Client: The target is 1,4-dihydroxy-2-naphthoyl-CoA hydrolase from Pseudomonadota.

Target sequence: MQTNHTFRLQHKIHFSRCDPAGIIFYPQYFILFNDLVESWIDAILPGGYQGLIGERRVGMPTVHIESEFRAISRFGEQVWLELEVARLGNRSITLAWRCVGMDDVVRMSAVQTIVTTSLETHTSIAIPEDLRAALERAAPASG

Starting minibinder sequence: MLKFKLRIHEEALFEVPSEEILLEGYRQGVRIARGGDDDIDDVEFEIVVERDGKELRIYHKPKN

Predicted complex (target, then binder):
Amino acid sequence: MQTNHTFRLQHKIHFSRCDPAGIIFYPQYFILFNDLVESWIDAILPGGYQGLIGERRVGMPTVHIESEFRAISRFGEQVWLELEVARLGNRSITLAWRCVGMDDVVRMSAVQTIVTTSLETHTSIAIPEDLRAALERAAPASG
Amino acid sequence: MLKFKLRIHEEALFEVPSEEILLEGYRQGVRIARGGDDDIDDVEFEIVVERDGKELRIYHKPKN
Repeated sequence: MQTNHTFRLQHKIHFSRCDPAGIIFYPQYFILFNDLVESWIDAILPGGYQGLIGERRVGMPTVHIESEFRAISRFGEQVWLELEVARLGNRSITLAWRCVGMDDVVRMSAVQTIVTTSLETHTSIAIPEDLRAALERAAPASG
Repeated sequence: MLKFKLRIHEEALFEVPSEEILLEGYRQGVRIARGGDDDIDDVEFEIVVERDGKELRIYHKPKN
């Protein structure tokens, strides 16, 4: 039974992300996944990402990231950029992301832990209730 | 404090980058992940490039 709720977008690897050999330079994946997270928050939370960060002043700094780069992605390729909630804490969110080729080969994957913070005090805060509810709907049911 | 760990398999590389290129890529990754410029000295990080049982490993821990 599938219990994970994967948000995904199809994406074409642009030349601007690549080295002279036409292969994505590894830090550029983080741009792609930052954009994916933003699109995801826009989809699940009224007010979206700009409302959360810009108006409500809730930060989501990364405190831990582990990533593996397993295969090349070439200029012009279509890939799936995929994201799911791996864990929710009281003040932390753990996300799993993958870049998967049309051949179903995982090119790159990562696990990222974010802590919700106040951008006014720069201290951690509990995940806001509406964000938590949205994330819980996106996460697998426990049990 | 950010902890940043990368594992790069040789199949994901055209050729193994120099240490300086790996560090520049790391700085870009931290900037992207944090949403701003960070001093690399304030971040715990590990970069591992693997090929055929050998590893190039770069590790840094903040001075606190």

All structures and binding changes here are computational predictions rather than experimental observations.

What does I to F at position 8 of the binder do?

Consultant: This variant is predicted to bind more tightly and becomes the baseline. Both side chains lie against the target's Y26 and F69 from the binder's first strand, so the larger ring probably fits that aromatic pair better. The gain comes despite a lost hydrogen bond between binder Q28 and target Q28.

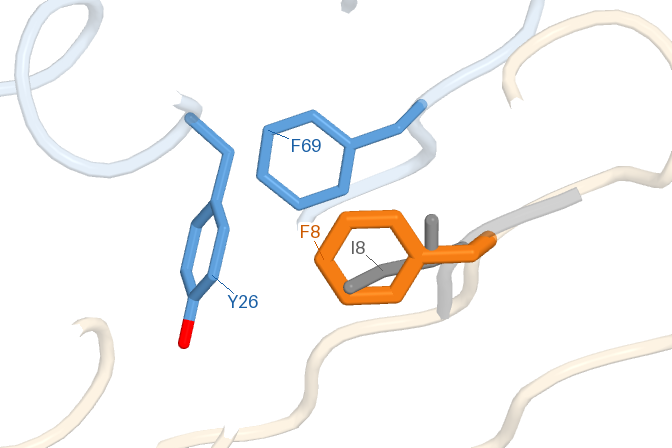
I to F at position 8 beside target Y26 and F69, with the old side chain gray, the new one orange and target residues blue. The close-ups each come from a single predicted structure, whose polar contacts are dashed; some don't hold up in repeat predictions, and the text doesn't count them.

Client: What about K to R at position 5 with L to Q at position 13?

Consultant: The pair is expected to reduce affinity and is dropped. Position 5 keeps its backbone hydrogen bonds to target I65 and S67. In the binder's loop, L13 grazes target I72, whereas Q13 has no lasting contact, and neighboring A12 leaves target F69 and A71. Either substitution could be responsible.

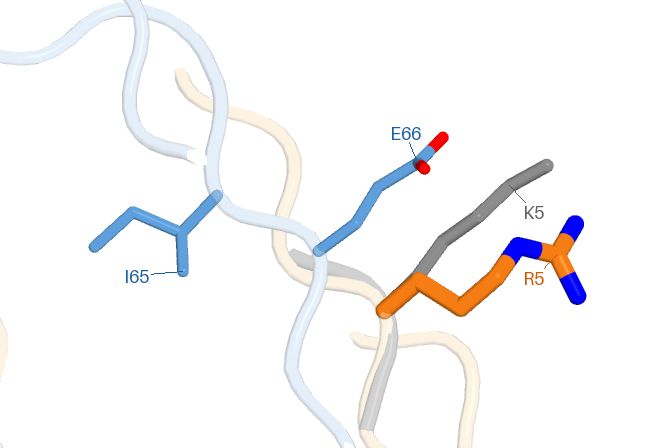
K to R at position 5, with target I65 and E66.

Client: And F to E at position 14 with G to V at position 29?

Consultant: Together they are expected to enhance affinity, and both join the baseline. Loop residue 14 gives up target A21, stays against I23 and gains a salt bridge to R74. In the binder's helix, glycine hardly reaches the target, while valine nestles against its Y26, P27 and F30. Charge pairing and hydrophobic filling are both plausible benefits, but their shares cannot be separated.

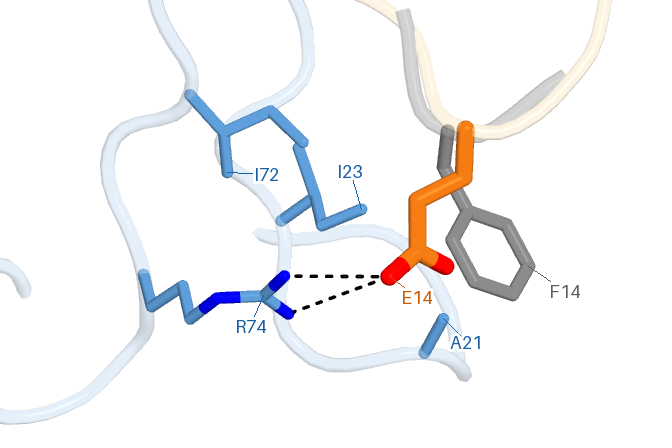
F to E at position 14, with target A21, I23, I72 and R74.

Client: How does R to D at position 57 fare?

Consultant: It is predicted to bind more weakly, so R57 stays. This position on the third strand has no stable target contact with either residue. Binder H9 stops resting against target F69, but the contacts do not explain how the charge reversal acts.

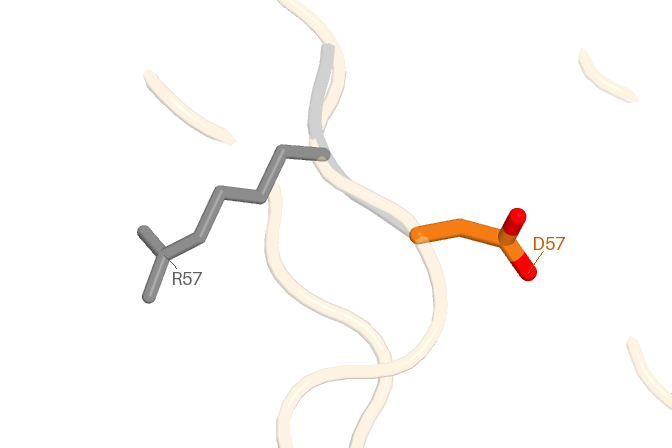
R to D at position 57, with no target residue near enough to draw.

Client: What happens with L to S at position 13?

Consultant: That is expected to reduce affinity sharply, and L13 is retained. The light touch on target I72 disappears, and the binder's adjacent E14 loses both its contact with target I23 and its salt bridge to R74. Leucine may hold the loop in a useful shape, which would also fit the result with polar glutamine here.

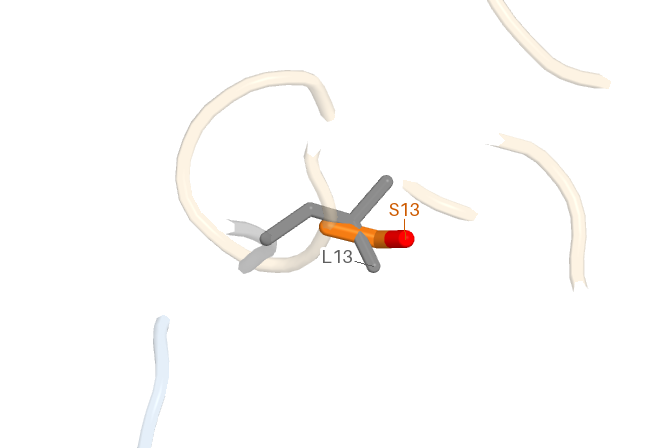
L to S at position 13, with no target residue close enough to show.

Client: And Y to L at position 26 of the binder?

Consultant: This variant is predicted to bind much more tightly and becomes the baseline. Either residue makes a backbone hydrogen bond to the target's own Y26, and binder I32 loses contact with target P27, so the contacts leave the gain unexplained. Leucine generally favors helices and may help this one sit better.

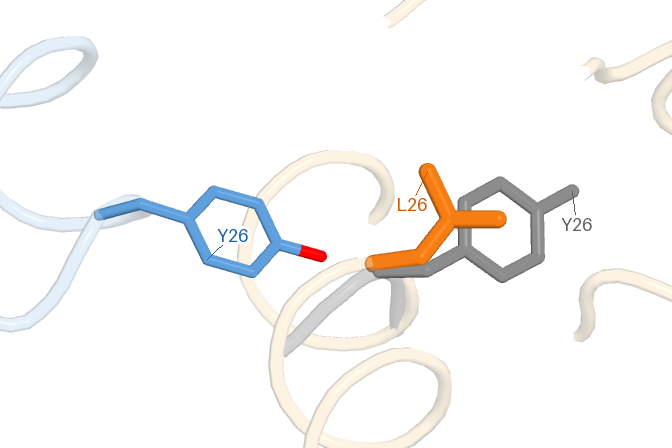
Y to L at binder position 26, next to the target's Y26.

Client: What about F to L at position 8 with H to E at position 9?

Consultant: The combination is predicted to bind far more weakly, so neither is kept. L8 reaches target F69 but no longer Y26. E9 gains a salt bridge to target R70, yet replaces histidine's hydrogen bond to target E68 with a close approach of like charges. Both reduced aromatic contact and repulsion could contribute.

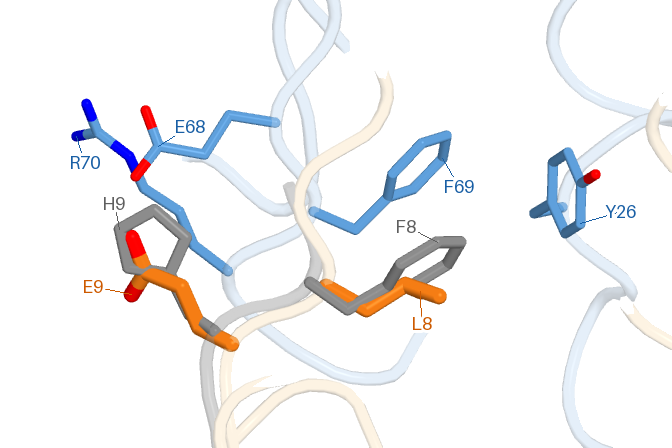
F to L at position 8 and H to E at position 9, with target Y26, E68, F69 and R70.

Client: How about K to L at position 3 with Q to V at position 28?

Consultant: These are expected to reduce affinity greatly and are set aside. In the baseline, K3 pairs with the backbone of target V63 and I65 and lies along H64, while binder Q28 meets target P27. The variant cannot be placed reliably on the target, so its contacts are unknown and neither substitution can be singled out.

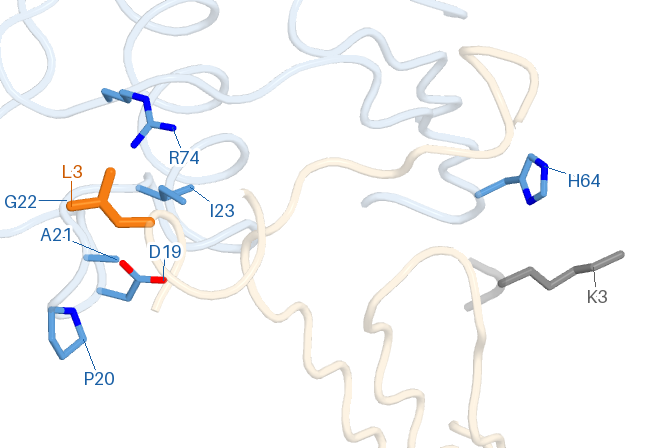
K to L at position 3, overlaid on the baseline pose, with target residues including A21, I23, H64 and R74.

Client: What does A to L at position 33 do?

Consultant: Predicted affinity is about the same, so A33 remains. From the binder's helix, alanine only brushes target T62, whereas leucine settles against T62 and I65. Added contact does not necessarily make a better design.

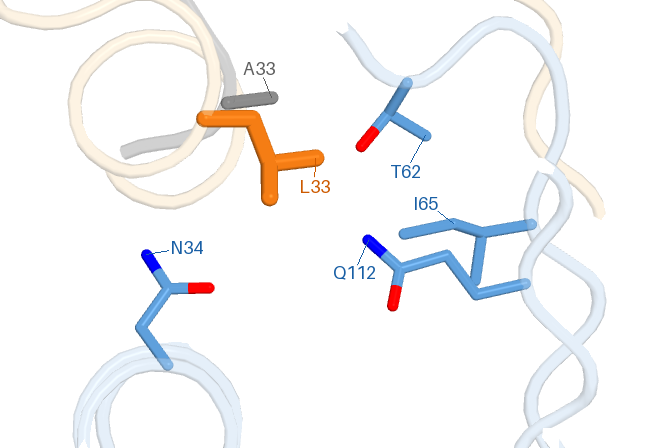
A to L at position 33, with target N34, T62, I65 and Q112.

Client: And K to N at position 5?

Consultant: It is expected to leave affinity essentially unchanged, and the baseline keeps K5. Asparagine adds a hydrogen bond to target H64 while preserving the backbone bonds to I65 and S67 and the contact with E66. This position seems to work mainly through its backbone, with little need for a positive charge.

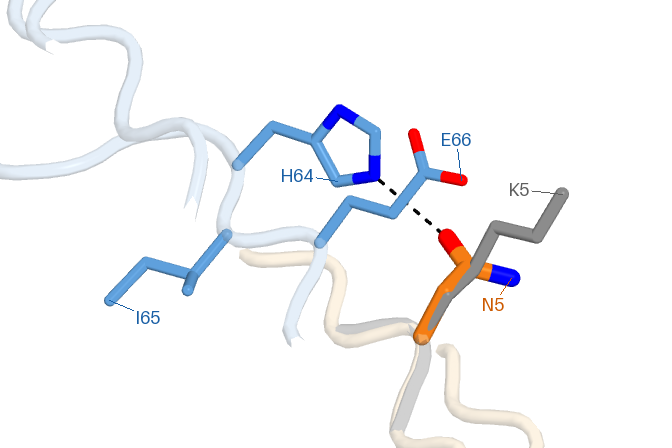
K to N at position 5, with target H64, I65 and E66.

Client: What comes of L to D at position 26?

Consultant: The variant is predicted to bind much more weakly, so L26 stays. Leucine's backbone bonds to target Y26, but with aspartate there is no trustworthy bound arrangement to compare. Aspartate is charged and a poor helix former, so the order of leucine, tyrosine, then aspartate suggests a preference for a nonpolar residue that supports the helix.

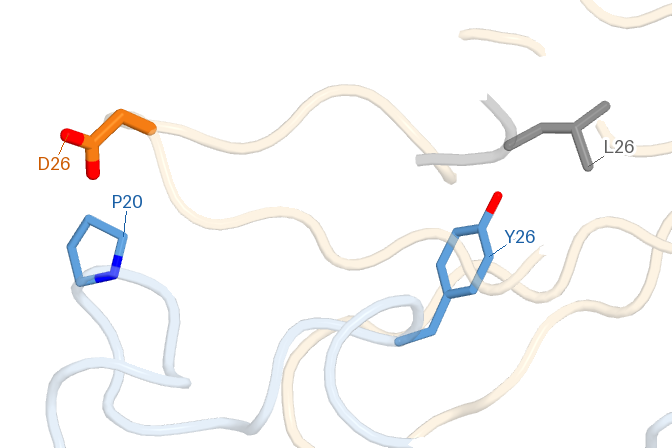
L to D at position 26, overlaid on the baseline pose, with target P20 and Y26.

Client: How does A to L at position 12 fare?

Consultant: This substitution is expected to reduce affinity and is not adopted. Alanine tucks against target F69, R70 and A71, while leucine reaches only R70. Binder residues 13 and 14 pick up other contacts, and E14 leaves target I23. The extra bulk apparently pushes the loop out of a close fit.

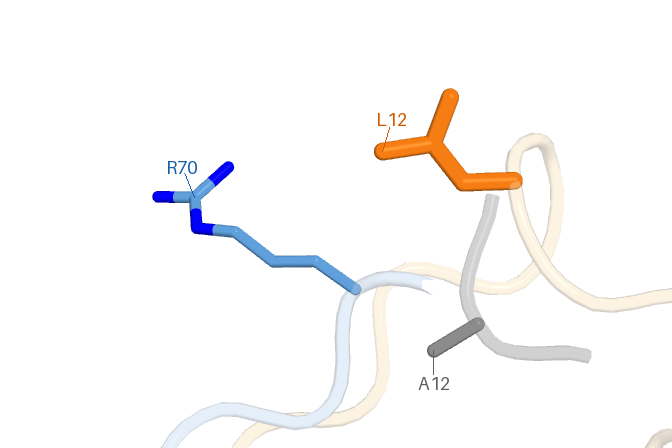
A to L at position 12 near target R70, with the baseline binder laid onto the new pose.

Client: What about R to K at position 7 with F to D at position 8?

Consultant: That variant is predicted to bind far more weakly, and the baseline stands. K7 preserves arginine's backbone bonds to target S67 and F69 and its contact with E68. D8, however, loses target Y26 and scarcely reaches F69, and binder V29 also leaves target Y26. A charge facing aromatic rings is the likelier cause, although it is not tested alone.

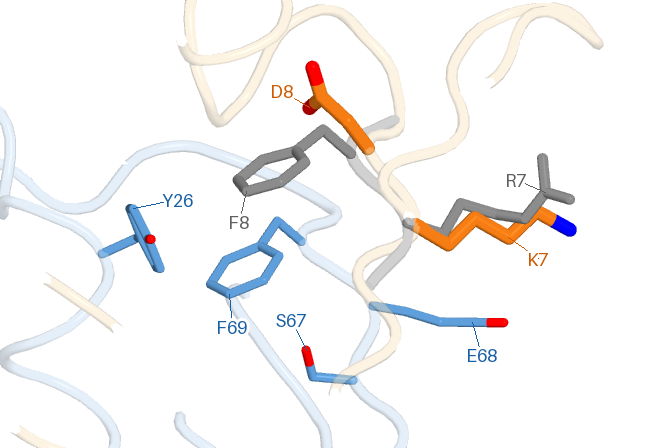
R to K at position 7 and F to D at position 8, with target Y26, S67, E68 and F69.

Client: And L to F at position 22?

Consultant: It is expected to reduce affinity, so L22 is kept. Both residues make the same backbone hydrogen bond from the helix to target Y26. The contacts offer no explanation, though the ring may be harder to accommodate.

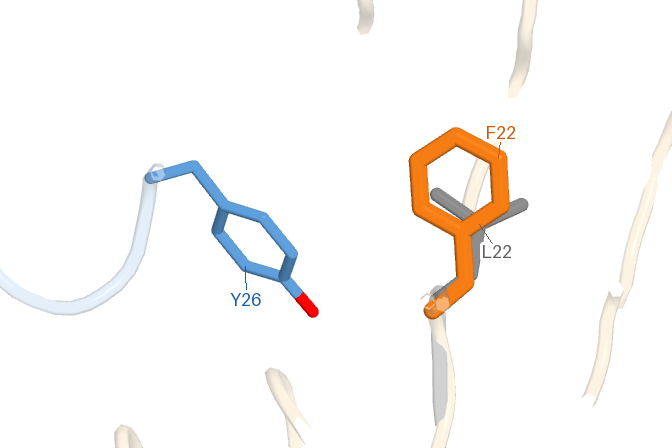
L to F at position 22, with target Y26.

Client: What happens with F to I at position 8 and I to F at position 32?

Consultant: With both, the binder is predicted to bind more weakly, so neither carries forward. Positions 8 and 29 lose target Y26, and helix position 32 keeps target I31 but loses F30. This agrees with the earlier preference for phenylalanine at position 8, leaving the separate effect of F32 uncertain.

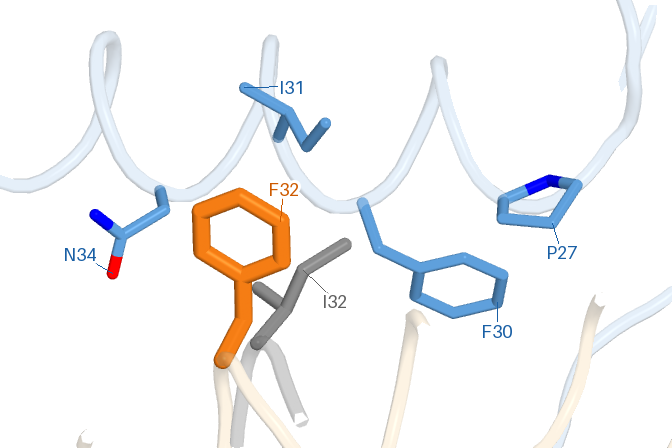
I to F at position 32, with target P27, F30, I31 and N34.

Client: How about I to M at position 21?

Consultant: The variant is predicted to bind about as tightly as the baseline, which keeps I21. Either side chain leans from the helix onto target F25, suggesting some freedom in the shape of this hydrophobic contact.

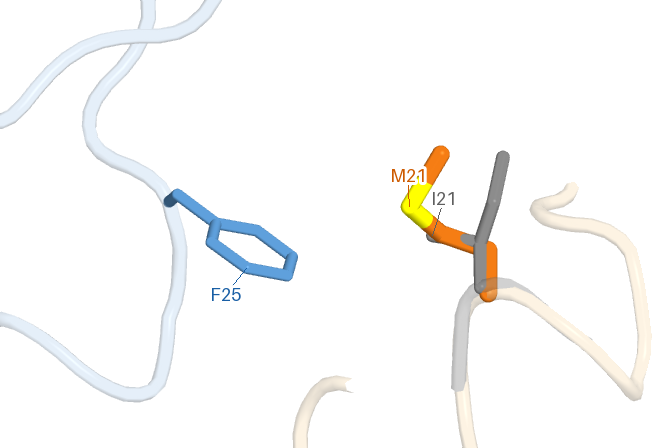
I to M at position 21, with target F25.

Client: And R to A at position 7 with G to Q at position 25?

Consultant: The two are expected to reduce affinity and are left out. A7 maintains the strand pairing and the contact with target E68. Glycine sits lightly by target F25, Y26 and P27, whereas glutamine presses on F25 and Y26. Meanwhile, binder I21 loses target F25, and binder L22 loses its hydrogen bond to target Y26. Glutamine may crowd the helix, but removing a positive charge near target E68 could also matter.

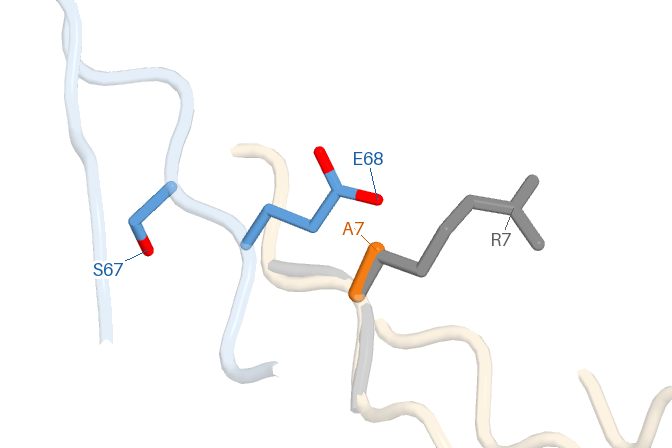
R to A at position 7, with target S67 and E68.

Client: Which design is best overall?

Consultant: It is the baseline carrying I to F at position 8, F to E at position 14, Y to L at position 26 and G to V at position 29. It is predicted to bind far more tightly than the start, with a confidently modelled interface.

Its sequence is: MLKFKLRFHEEALEEVPSEEILLEGLRQVVRIARGGDDDIDDVEFEIVVERDGKELRIYHKPKN

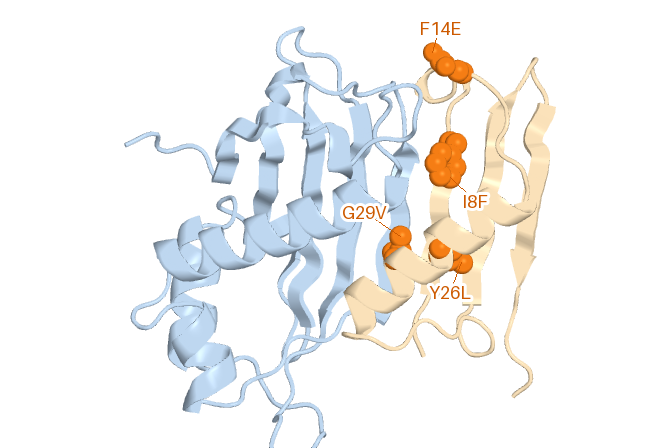
The whole final complex, with the target pale blue, the binder pale orange and side chains that differ from the start as orange spheres.

Client: What does this target want from a binder?

Consultant: The predictions favor backbone pairing from binder positions 3, 5, 7 and 9 to the target strand running from V63 to F69, with an aromatic residue at position 8 against target Y26 and F69. In the loop, they favor small alanine at 12 and leucine at 13. In the helix, they favor leucine at 22 and 26, while 21 accepts isoleucine or methionine. Glutamate at 14, facing target R74, and valine at 29, facing target Y26, P27 and F30, are supported as a pair.

They disfavor extra bulk at 12 or 22, a small polar residue at 13, and aspartate at 26 or 57. Acidic residues at 8 or 9 and larger ones at 25 or 32 also look unfavorable, though that evidence comes only from combined substitutions.